# Fitting a nanobody to an acidic helical surface

How do you hold on to a protein surface crowded with negative charge? Carboxylates are costly to pull out of water, so a binder must offer them polar partners while reaching the nonpolar side chains in between. That is the problem posed by this largely helical site on an addiction module toxin of the RelE/StbE family. Every structure and binding effect here comes from a prediction model, not a laboratory test.

The toxin: MMELHWTTHAIQDREAIYDYIEANNPSAALALDELFAEKAARLINQPSLGRPGRVPGTREWVAHQNYILVYDVVGRSVRMLRILHAARQWPP

The starting nanobody: QVQLVESGGGVVQPGRSLRLSCAASGFTISYFTTGWYRQAPGKQRELVAYILSFGDRTRYADSVKGRFTISRDNSKNTMYLQMNSLKPEDTAVYYCARLVSADGDDHYWGQGTQVTVSS

Predicted structure:
Amino acid sequence: MMELHWTTHAIQDREAIYDYIEANNPSAALALDELFAEKAARLINQPSLGRPGRVPGTREWVAHQNYILVYDVVGRSVRMLRILHAARQWPP
Amino acid sequence: QVQLVESGGGVVQPGRSLRLSCAASGFTISYFTTGWYRQAPGKQRELVAYILSFGDRTRYADSVKGRFTISRDNSKNTMYLQMNSLKPEDTAVYYCARLVSADGDDHYWGQGTQVTVSS
Repeated sequence: MMELHWTTHAIQDREAIYDYIEANNPSAALALDELFAEKAARLINQPSLGRPGRVPGTREWVAHQNYILVYDVVGRSVRMLRILHAARQWPP
Repeated sequence: QVQLVESGGGVVQPGRSLRLSCAASGFTISYFTTGWYRQAPGKQRELVAYILSFGDRTRYADSVKGRFTISRDNSKNTMYLQMNSLKPEDTAVYYCARLVSADGDDHYWGQGTQVTVSS
């Protein structure tokens, strides 16, 4: 079975999104972050759900109307690389 | 299948401590937000504490801050609740849960363990 790993940058993205929303709506922040966790866990069994990403070697999954999960698959690991806001230009 | 099994409840005197355990199976506990709820007789089930799936960040209900500590041991796939300075108002059935996003219908619940604080 594949393993799920969140890189430092992806954790920083999760923290930034969580803190931004929590300031005004703690329950919405929790619900959204749990959605990211659930969607990422689906990739353990379905790593091809995302499309080839804008950075070679990565995949992107529009897992929420406003957020894109960026990941890659290396060996038996799904590695979460970033969570991008859908309107955000990336890479800069 | 997702399973959560609580243990460690009991009867204790006020001011004493208990440690509850929640053994998880069917999922990797560190991938999800998990927490503890409690339900006193005649009351609604209330959130006590949760530990986020990232950054080991924790949150507590105001009524337990400074007295209770949530933690997990990922190598044992187990979550804990250390309950210090127990009060009679902490008497409840304690449930562990895997929290579900807004898209889900309900959290995944354990069967509960009774904690009774009385003289």

Numbering is sequential along each chain, with no antibody scheme. All changes are made to the nanobody, and each round builds on the best design so far, called the reference.

## Round 1

Q: With proline in place of Leu99 and leucine in place of Ala102, does the nanobody bind less well?

A: No, it is predicted to bind better, and becomes the reference. In the CDR3 loop, Pro99 keeps the contact with toxin Leu30. Where Ala102 only grazed toxin Ala31, Leu102 forms a backbone hydrogen bond with it and nestles against Ala31, Leu32 and Leu35. Nanobody Arg98 also gains salt bridges to toxin Glu34 and Glu38, so the benefit may be partly electrostatic.

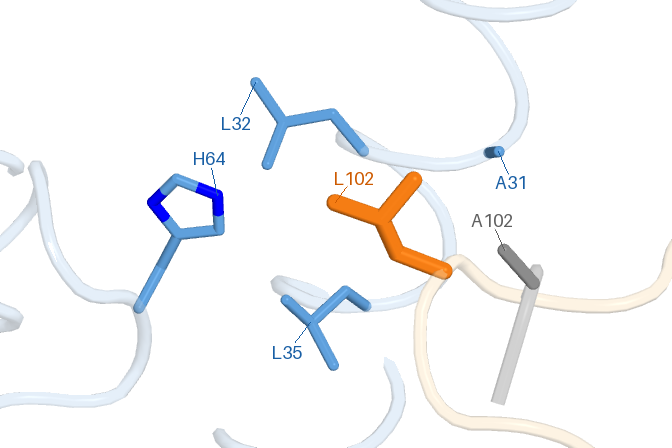
Leucine (orange) in place of Ala102 (gray), with toxin Ala31, Leu32 and Leu35 (blue). In every panel, a dashed line is a polar contact in that particular model; the description keeps to bonds found in a majority of the models.

## Round 2

Q: Could tyrosine in place of Leu52 and proline in place of Phe54 cost some grip?

A: Yes, the predicted grip loosens sharply, and no reliable complex emerges. In the reference's CDR2, Leu52 touches toxin Tyr18, while Phe54 spans toxin Arg14, Glu15, Tyr18 and Asp33. Proline probably cannot cover that surface.

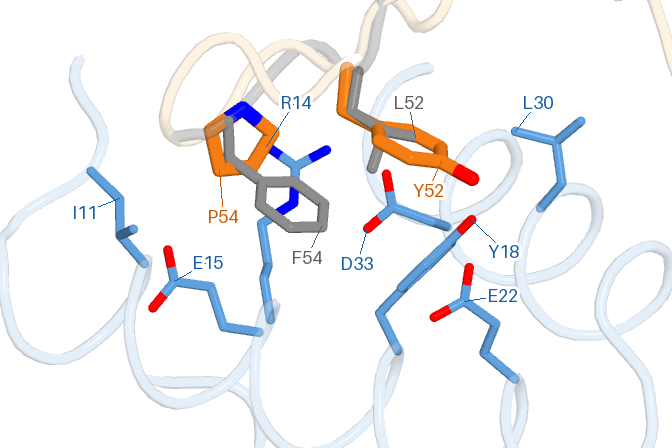
Tyr52 and Pro54 overlaid on the reference pose, near toxin Arg14, Glu15 and Tyr18.

## Round 3

Q: How would binding shift with asparagine in place of Arg57 and tyrosine in place of Ser101?

A: It is expected to weaken greatly. Asn57 loses arginine's salt bridge to toxin Asp19. Tyr101 trades serine's hydrogen bond to toxin Glu38 for packing against Leu30, Ala31 and Glu34. Nanobody Pro99 and Leu102 both lose contacts, suggesting that the ring displaces CDR3.

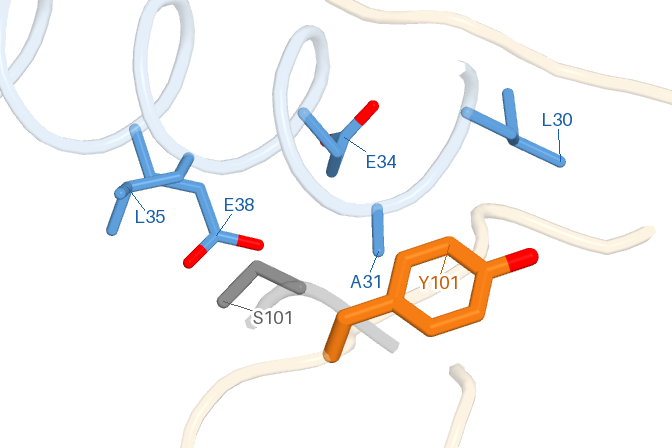
Tyrosine in place of Ser101, with toxin Leu30, Glu34 and Glu38.

## Round 4

Q: Do valine in place of Tyr31 and tyrosine in place of Ser101 favour or disfavour binding?

A: They strongly disfavour predicted binding, leaving the nanobody's placement uncertain. Tyr31, in CDR1, hydrogen-bonds to the backbone of toxin Leu4 and rests against Leu4 and Ile44. Valine lacks both its reach and its hydroxyl, and Tyr101 may again crowd CDR3.

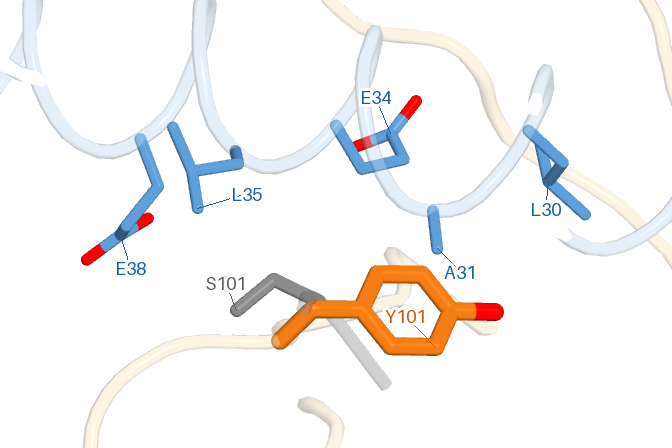
Tyrosine in place of Ser101, beside toxin Glu34, Leu35 and Glu38.

## Round 5

Q: Does a variant with tyrosine in place of Phe54 and lysine in place of Ser101 bind less well?

A: Yes, far less well in the model, which cannot dock it convincingly. Lysine might seem suited to toxin Glu34 and Glu38, but may not fit where serine sits. Tyr54 adds a hydroxyl to an already well-surrounded ring.

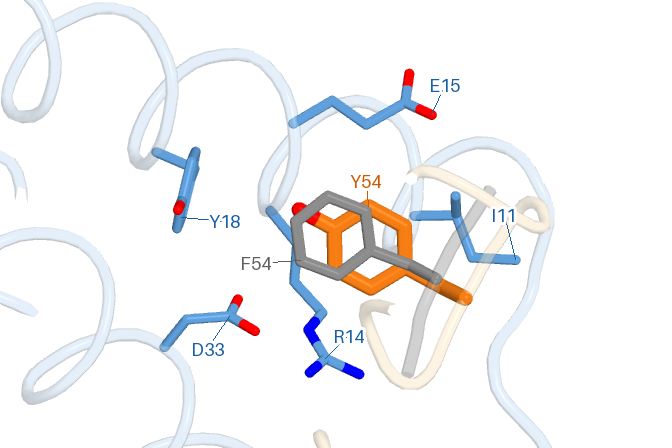
Tyrosine in place of Phe54, among toxin Arg14, Tyr18 and Asp33.

## Round 6

Q: Could histidine in place of Leu52 and leucine in place of Asp103 loosen the hold?

A: Yes, the computed hold loosens severely, with no trustworthy structure. Histidine brings polarity to the contact with toxin Tyr18. In CDR3, Asp103 touches toxin Leu35 and pairs with Lys39, a salt bridge leucine cannot make.

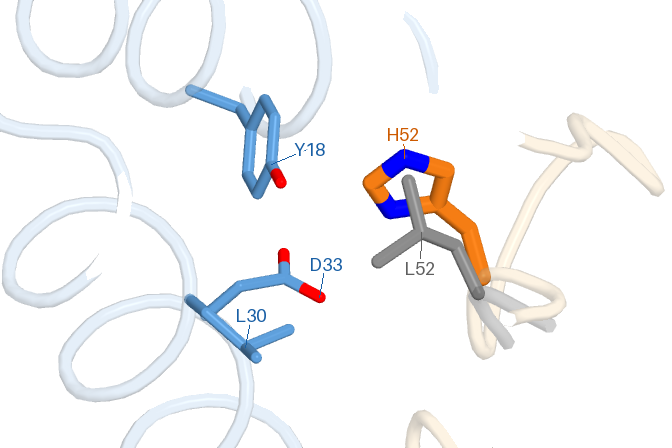
Histidine in place of Leu52, with toxin Tyr18, Leu30 and Asp33.

## Round 7

Q: What happens to binding with tryptophan in place of Ser53 and tyrosine in place of Val100?

A: Predicted binding falls steeply, and the model settles on no clear arrangement. Ser53 hydrogen-bonds to toxin Arg14, while Val100 only brushes toxin Ala31 and Glu34. Two large rings may be more than these loops can accommodate.

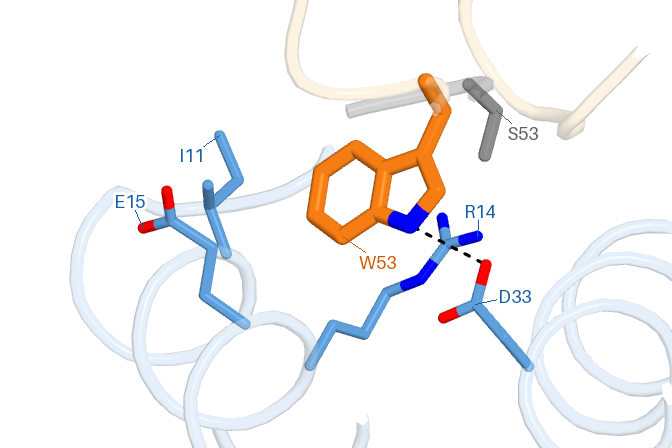
Tryptophan in place of Ser53, near toxin Ile11, Arg14 and Asp33.

## Round 8

Q: Do tryptophan in place of Tyr31 and serine in place of Phe32 help or hinder?

A: They greatly hinder modelled binding, and the new contacts cannot be read reliably. Tryptophan may not reproduce tyrosine's hydrogen bond to toxin Leu4. Serine removes the ring that covered toxin Ala37, Glu38 and Ala41.

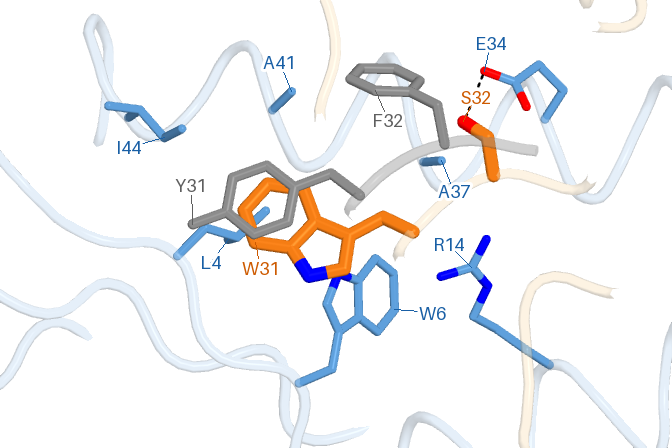
The new Trp31 and Ser32, with toxin Leu4, Ala37, Ala41 and Ile44.

## Round 9

Q: Is binding poorer with arginine in place of Thr33 and isoleucine in place of Leu102?

A: Yes, it is predicted to be far poorer, with no dependable fit. Thr33, in CDR1, lies against toxin Leu30, an awkward neighbour for a long, charged side chain. Isoleucine branches near the backbone and might disturb the hydrogen bond to toxin Ala31.

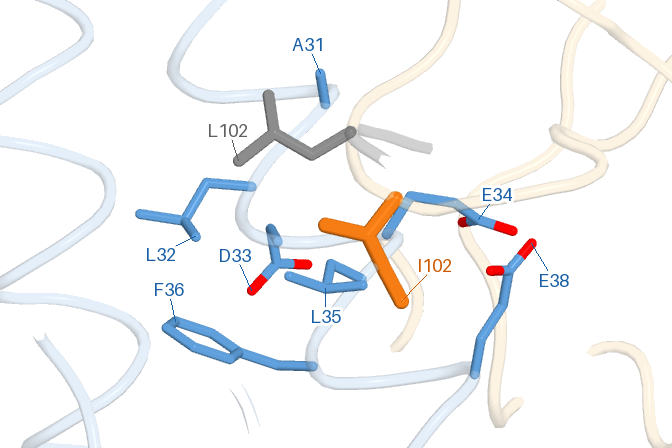
Isoleucine in place of Leu102, overlaid on the reference pose by toxin Ala31, Leu32 and Leu35.

## Round 10

Q: Could tyrosines in place of Phe32 and Phe54 cost the nanobody grip?

A: Yes, the modelled grip weakens drastically, and the binding geometry is unresolved. Each ring gains only a hydroxyl. Burying one near toxin Ala37 or Tyr18 without a good partner could be costly, though either change might be responsible.

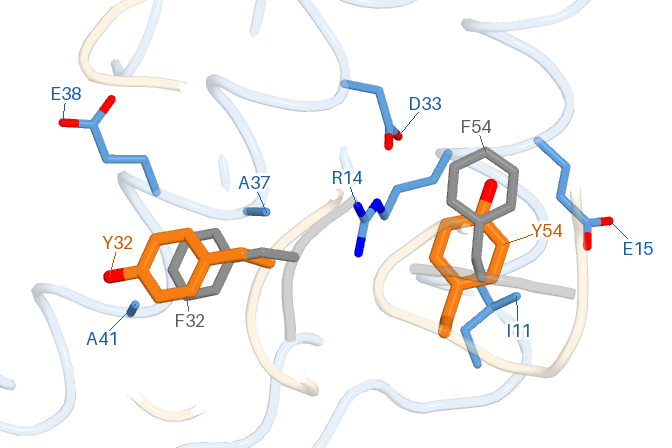
The new Tyr32 and Tyr54, with toxin Arg14, Asp33, Ala37 and Glu38.

## Round 11

Q: How would binding respond to alanine in place of Leu102 and tyrosine in place of His107?

A: It is expected to weaken greatly. Ala102 still touches toxin Leu35 but gives up Ala31 and Leu32, and nanobody Ser101 and Asp103 also lose packing. Neither residue at 107 steadily contacts the toxin, so any effect there is probably indirect.

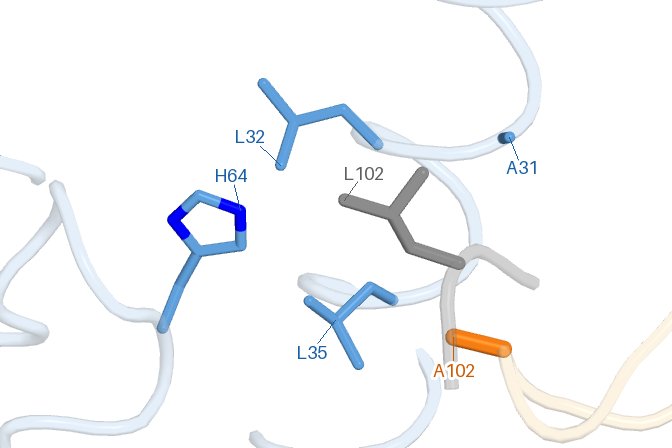
Alanine in place of Leu102, with toxin Ala31, Leu32 and Leu35.

## Round 12

Q: Do phenylalanine in place of Leu52 and isoleucine in place of Pro99 favour or disfavour binding?

A: They favour predicted binding, and both enter the reference. Phe52 keeps the contact with toxin Tyr18 and also reaches Leu30, which Ile99 now only skims. Nanobody Leu102 shifts onto toxin Ser27 and Leu30. The added packing may outweigh the loss of nanobody Tyr50's hydrogen bond to toxin Tyr18.

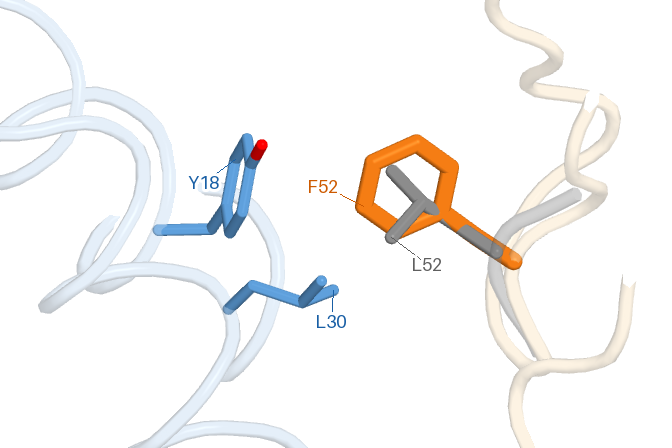
Phenylalanine in place of Leu52, with toxin Tyr18 and Leu30.

## Round 13

Q: With proline in place of Ile99 and alanine in place of Leu102, does the nanobody bind less well?

A: No, it is predicted to bind better, and becomes the reference. Pro99 regains toxin Leu30 as nanobody Phe52 lets go of it. Ala102 makes no lasting contact, but nanobody Phe32, Arg98 and Ser101 close around toxin Glu34. Leu102 thus seems dispensable here. Round 11's variant differs only at 52 and 107, and the contacts do not fully explain the contrast.

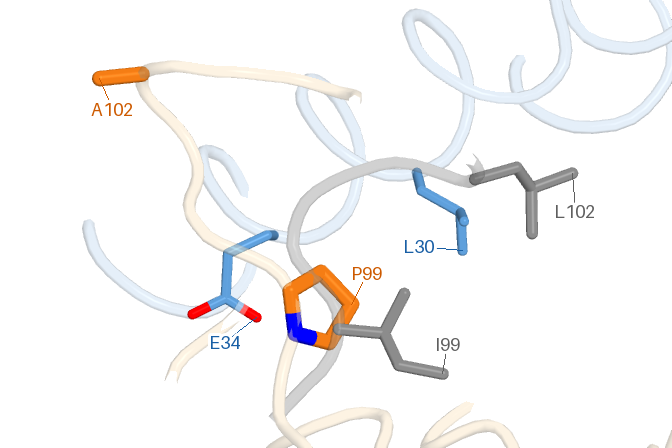
Pro99 and Ala102 near toxin Leu30 and Glu34, with the previous nanobody overlaid on the new pose.

## Round 14

Q: Could asparagine in place of Tyr31 and tyrosine in place of Phe32 loosen the grip?

A: Yes, the predicted grip loosens. Asn31 makes a backbone hydrogen bond to toxin Arg14 but abandons Leu4 and Ile44. Tyr32 keeps the contacts with toxin Glu34, Ala37 and Glu38, making position 31 the likelier, though unproven, cause.

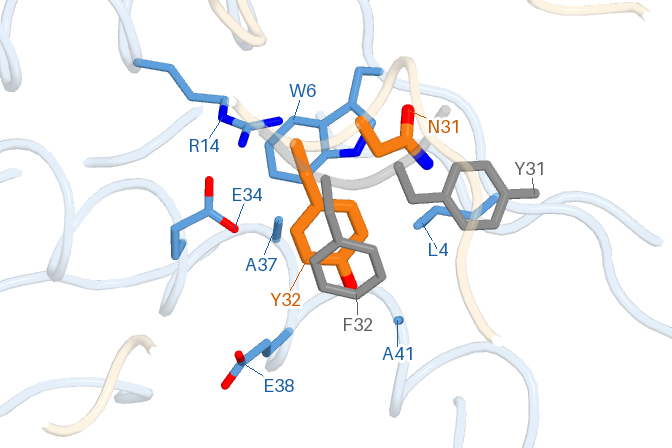
The new Asn31 and Tyr32, with toxin Leu4, Arg14, Glu34 and Glu38.

## Round 15

Q: How would binding shift with glutamate in place of Pro99 and threonine in place of Ser101?

A: It is expected to weaken. Glu99 lies against toxin Leu30 and Glu34, where like charges may repel, and nanobody Arg98 loses its salt bridge to that glutamate. Thr101 touches toxin Glu38 without serine's hydrogen bond.

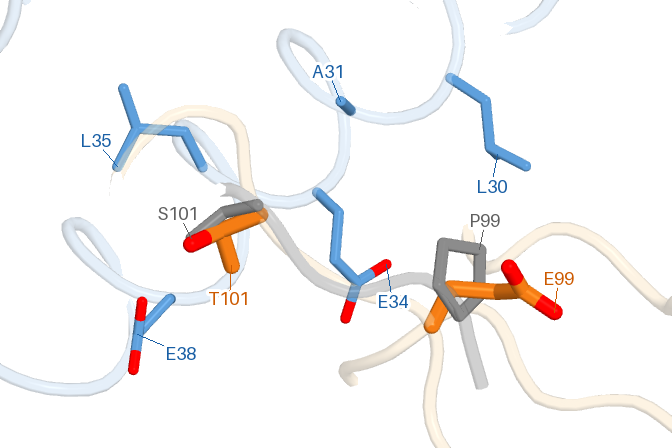
The new Glu99 and Thr101, with toxin Leu30, Glu34 and Glu38.

## Round 16

Q: Do valine in place of Tyr31 and tyrosine in place of Arg57 help or hinder?

A: They severely hinder computed binding, yielding no credible complex. Valine probably falls short of toxin Leu4 and Ile44, and neutral tyrosine cannot replace arginine's salt bridges to toxin Glu15 and Asp19.

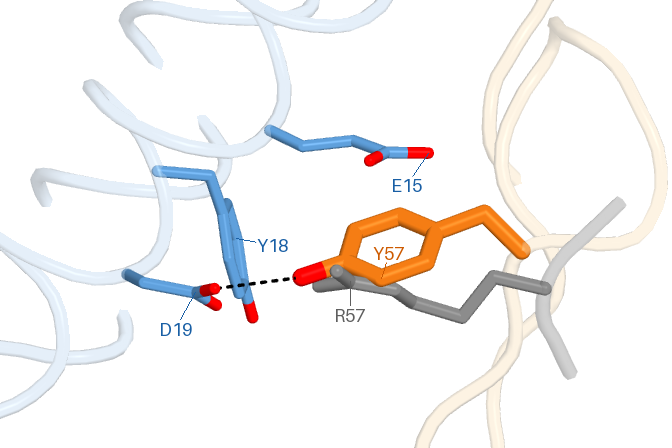
Tyrosine in place of Arg57, with toxin Glu15, Tyr18 and Asp19.

## What this toxin wants from a binder

The best design comes from round 13. It is predicted to bind far better than the start, yet differs only by phenylalanine in place of Leu52 and proline in place of Leu99.

Its sequence: QVQLVESGGGVVQPGRSLRLSCAASGFTISYFTTGWYRQAPGKQRELVAYIFSFGDRTRYADSVKGRFTISRDNSKNTMYLQMNSLKPEDTAVYYCARPVSADGDDHYWGQGTQVTVSS

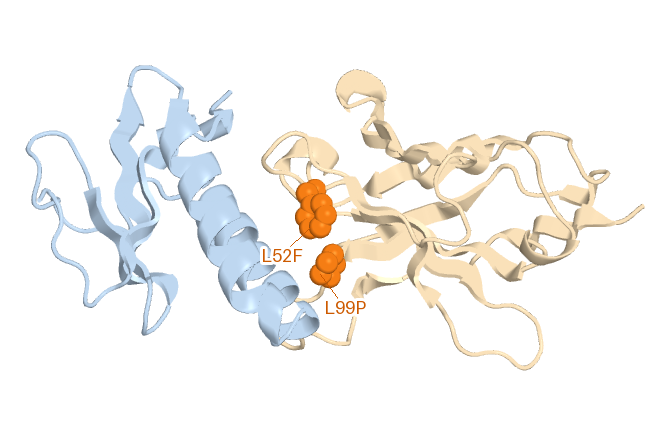
The final complex, with the toxin pale blue, the nanobody pale orange and the changed side chains as orange spheres.

The predictions favour aromatic anchors on the nanobody: Tyr31 at toxin Leu4 and Ile44, Phe32 over toxin Ala37, and Phe52 and Phe54 at toxin Tyr18. Nanobody Tyr50 and the compact Pro99 cover toxin Leu30.

They also favour arginines facing the acids: Arg57 for toxin Glu15 and Asp19, Arg59 for toxin Glu22, and Arg98 for toxin Glu34 and Glu38. Small serines at 53 and 101 supply hydrogen bonds to toxin Arg14 and Glu38, respectively.

Because changes come in pairs, the warnings are tentative. The predictions argue against replacing Tyr31 or Phe54, putting polar groups at 32 or 52, enlarging either serine, removing the charge at 57, or placing an acid at 99.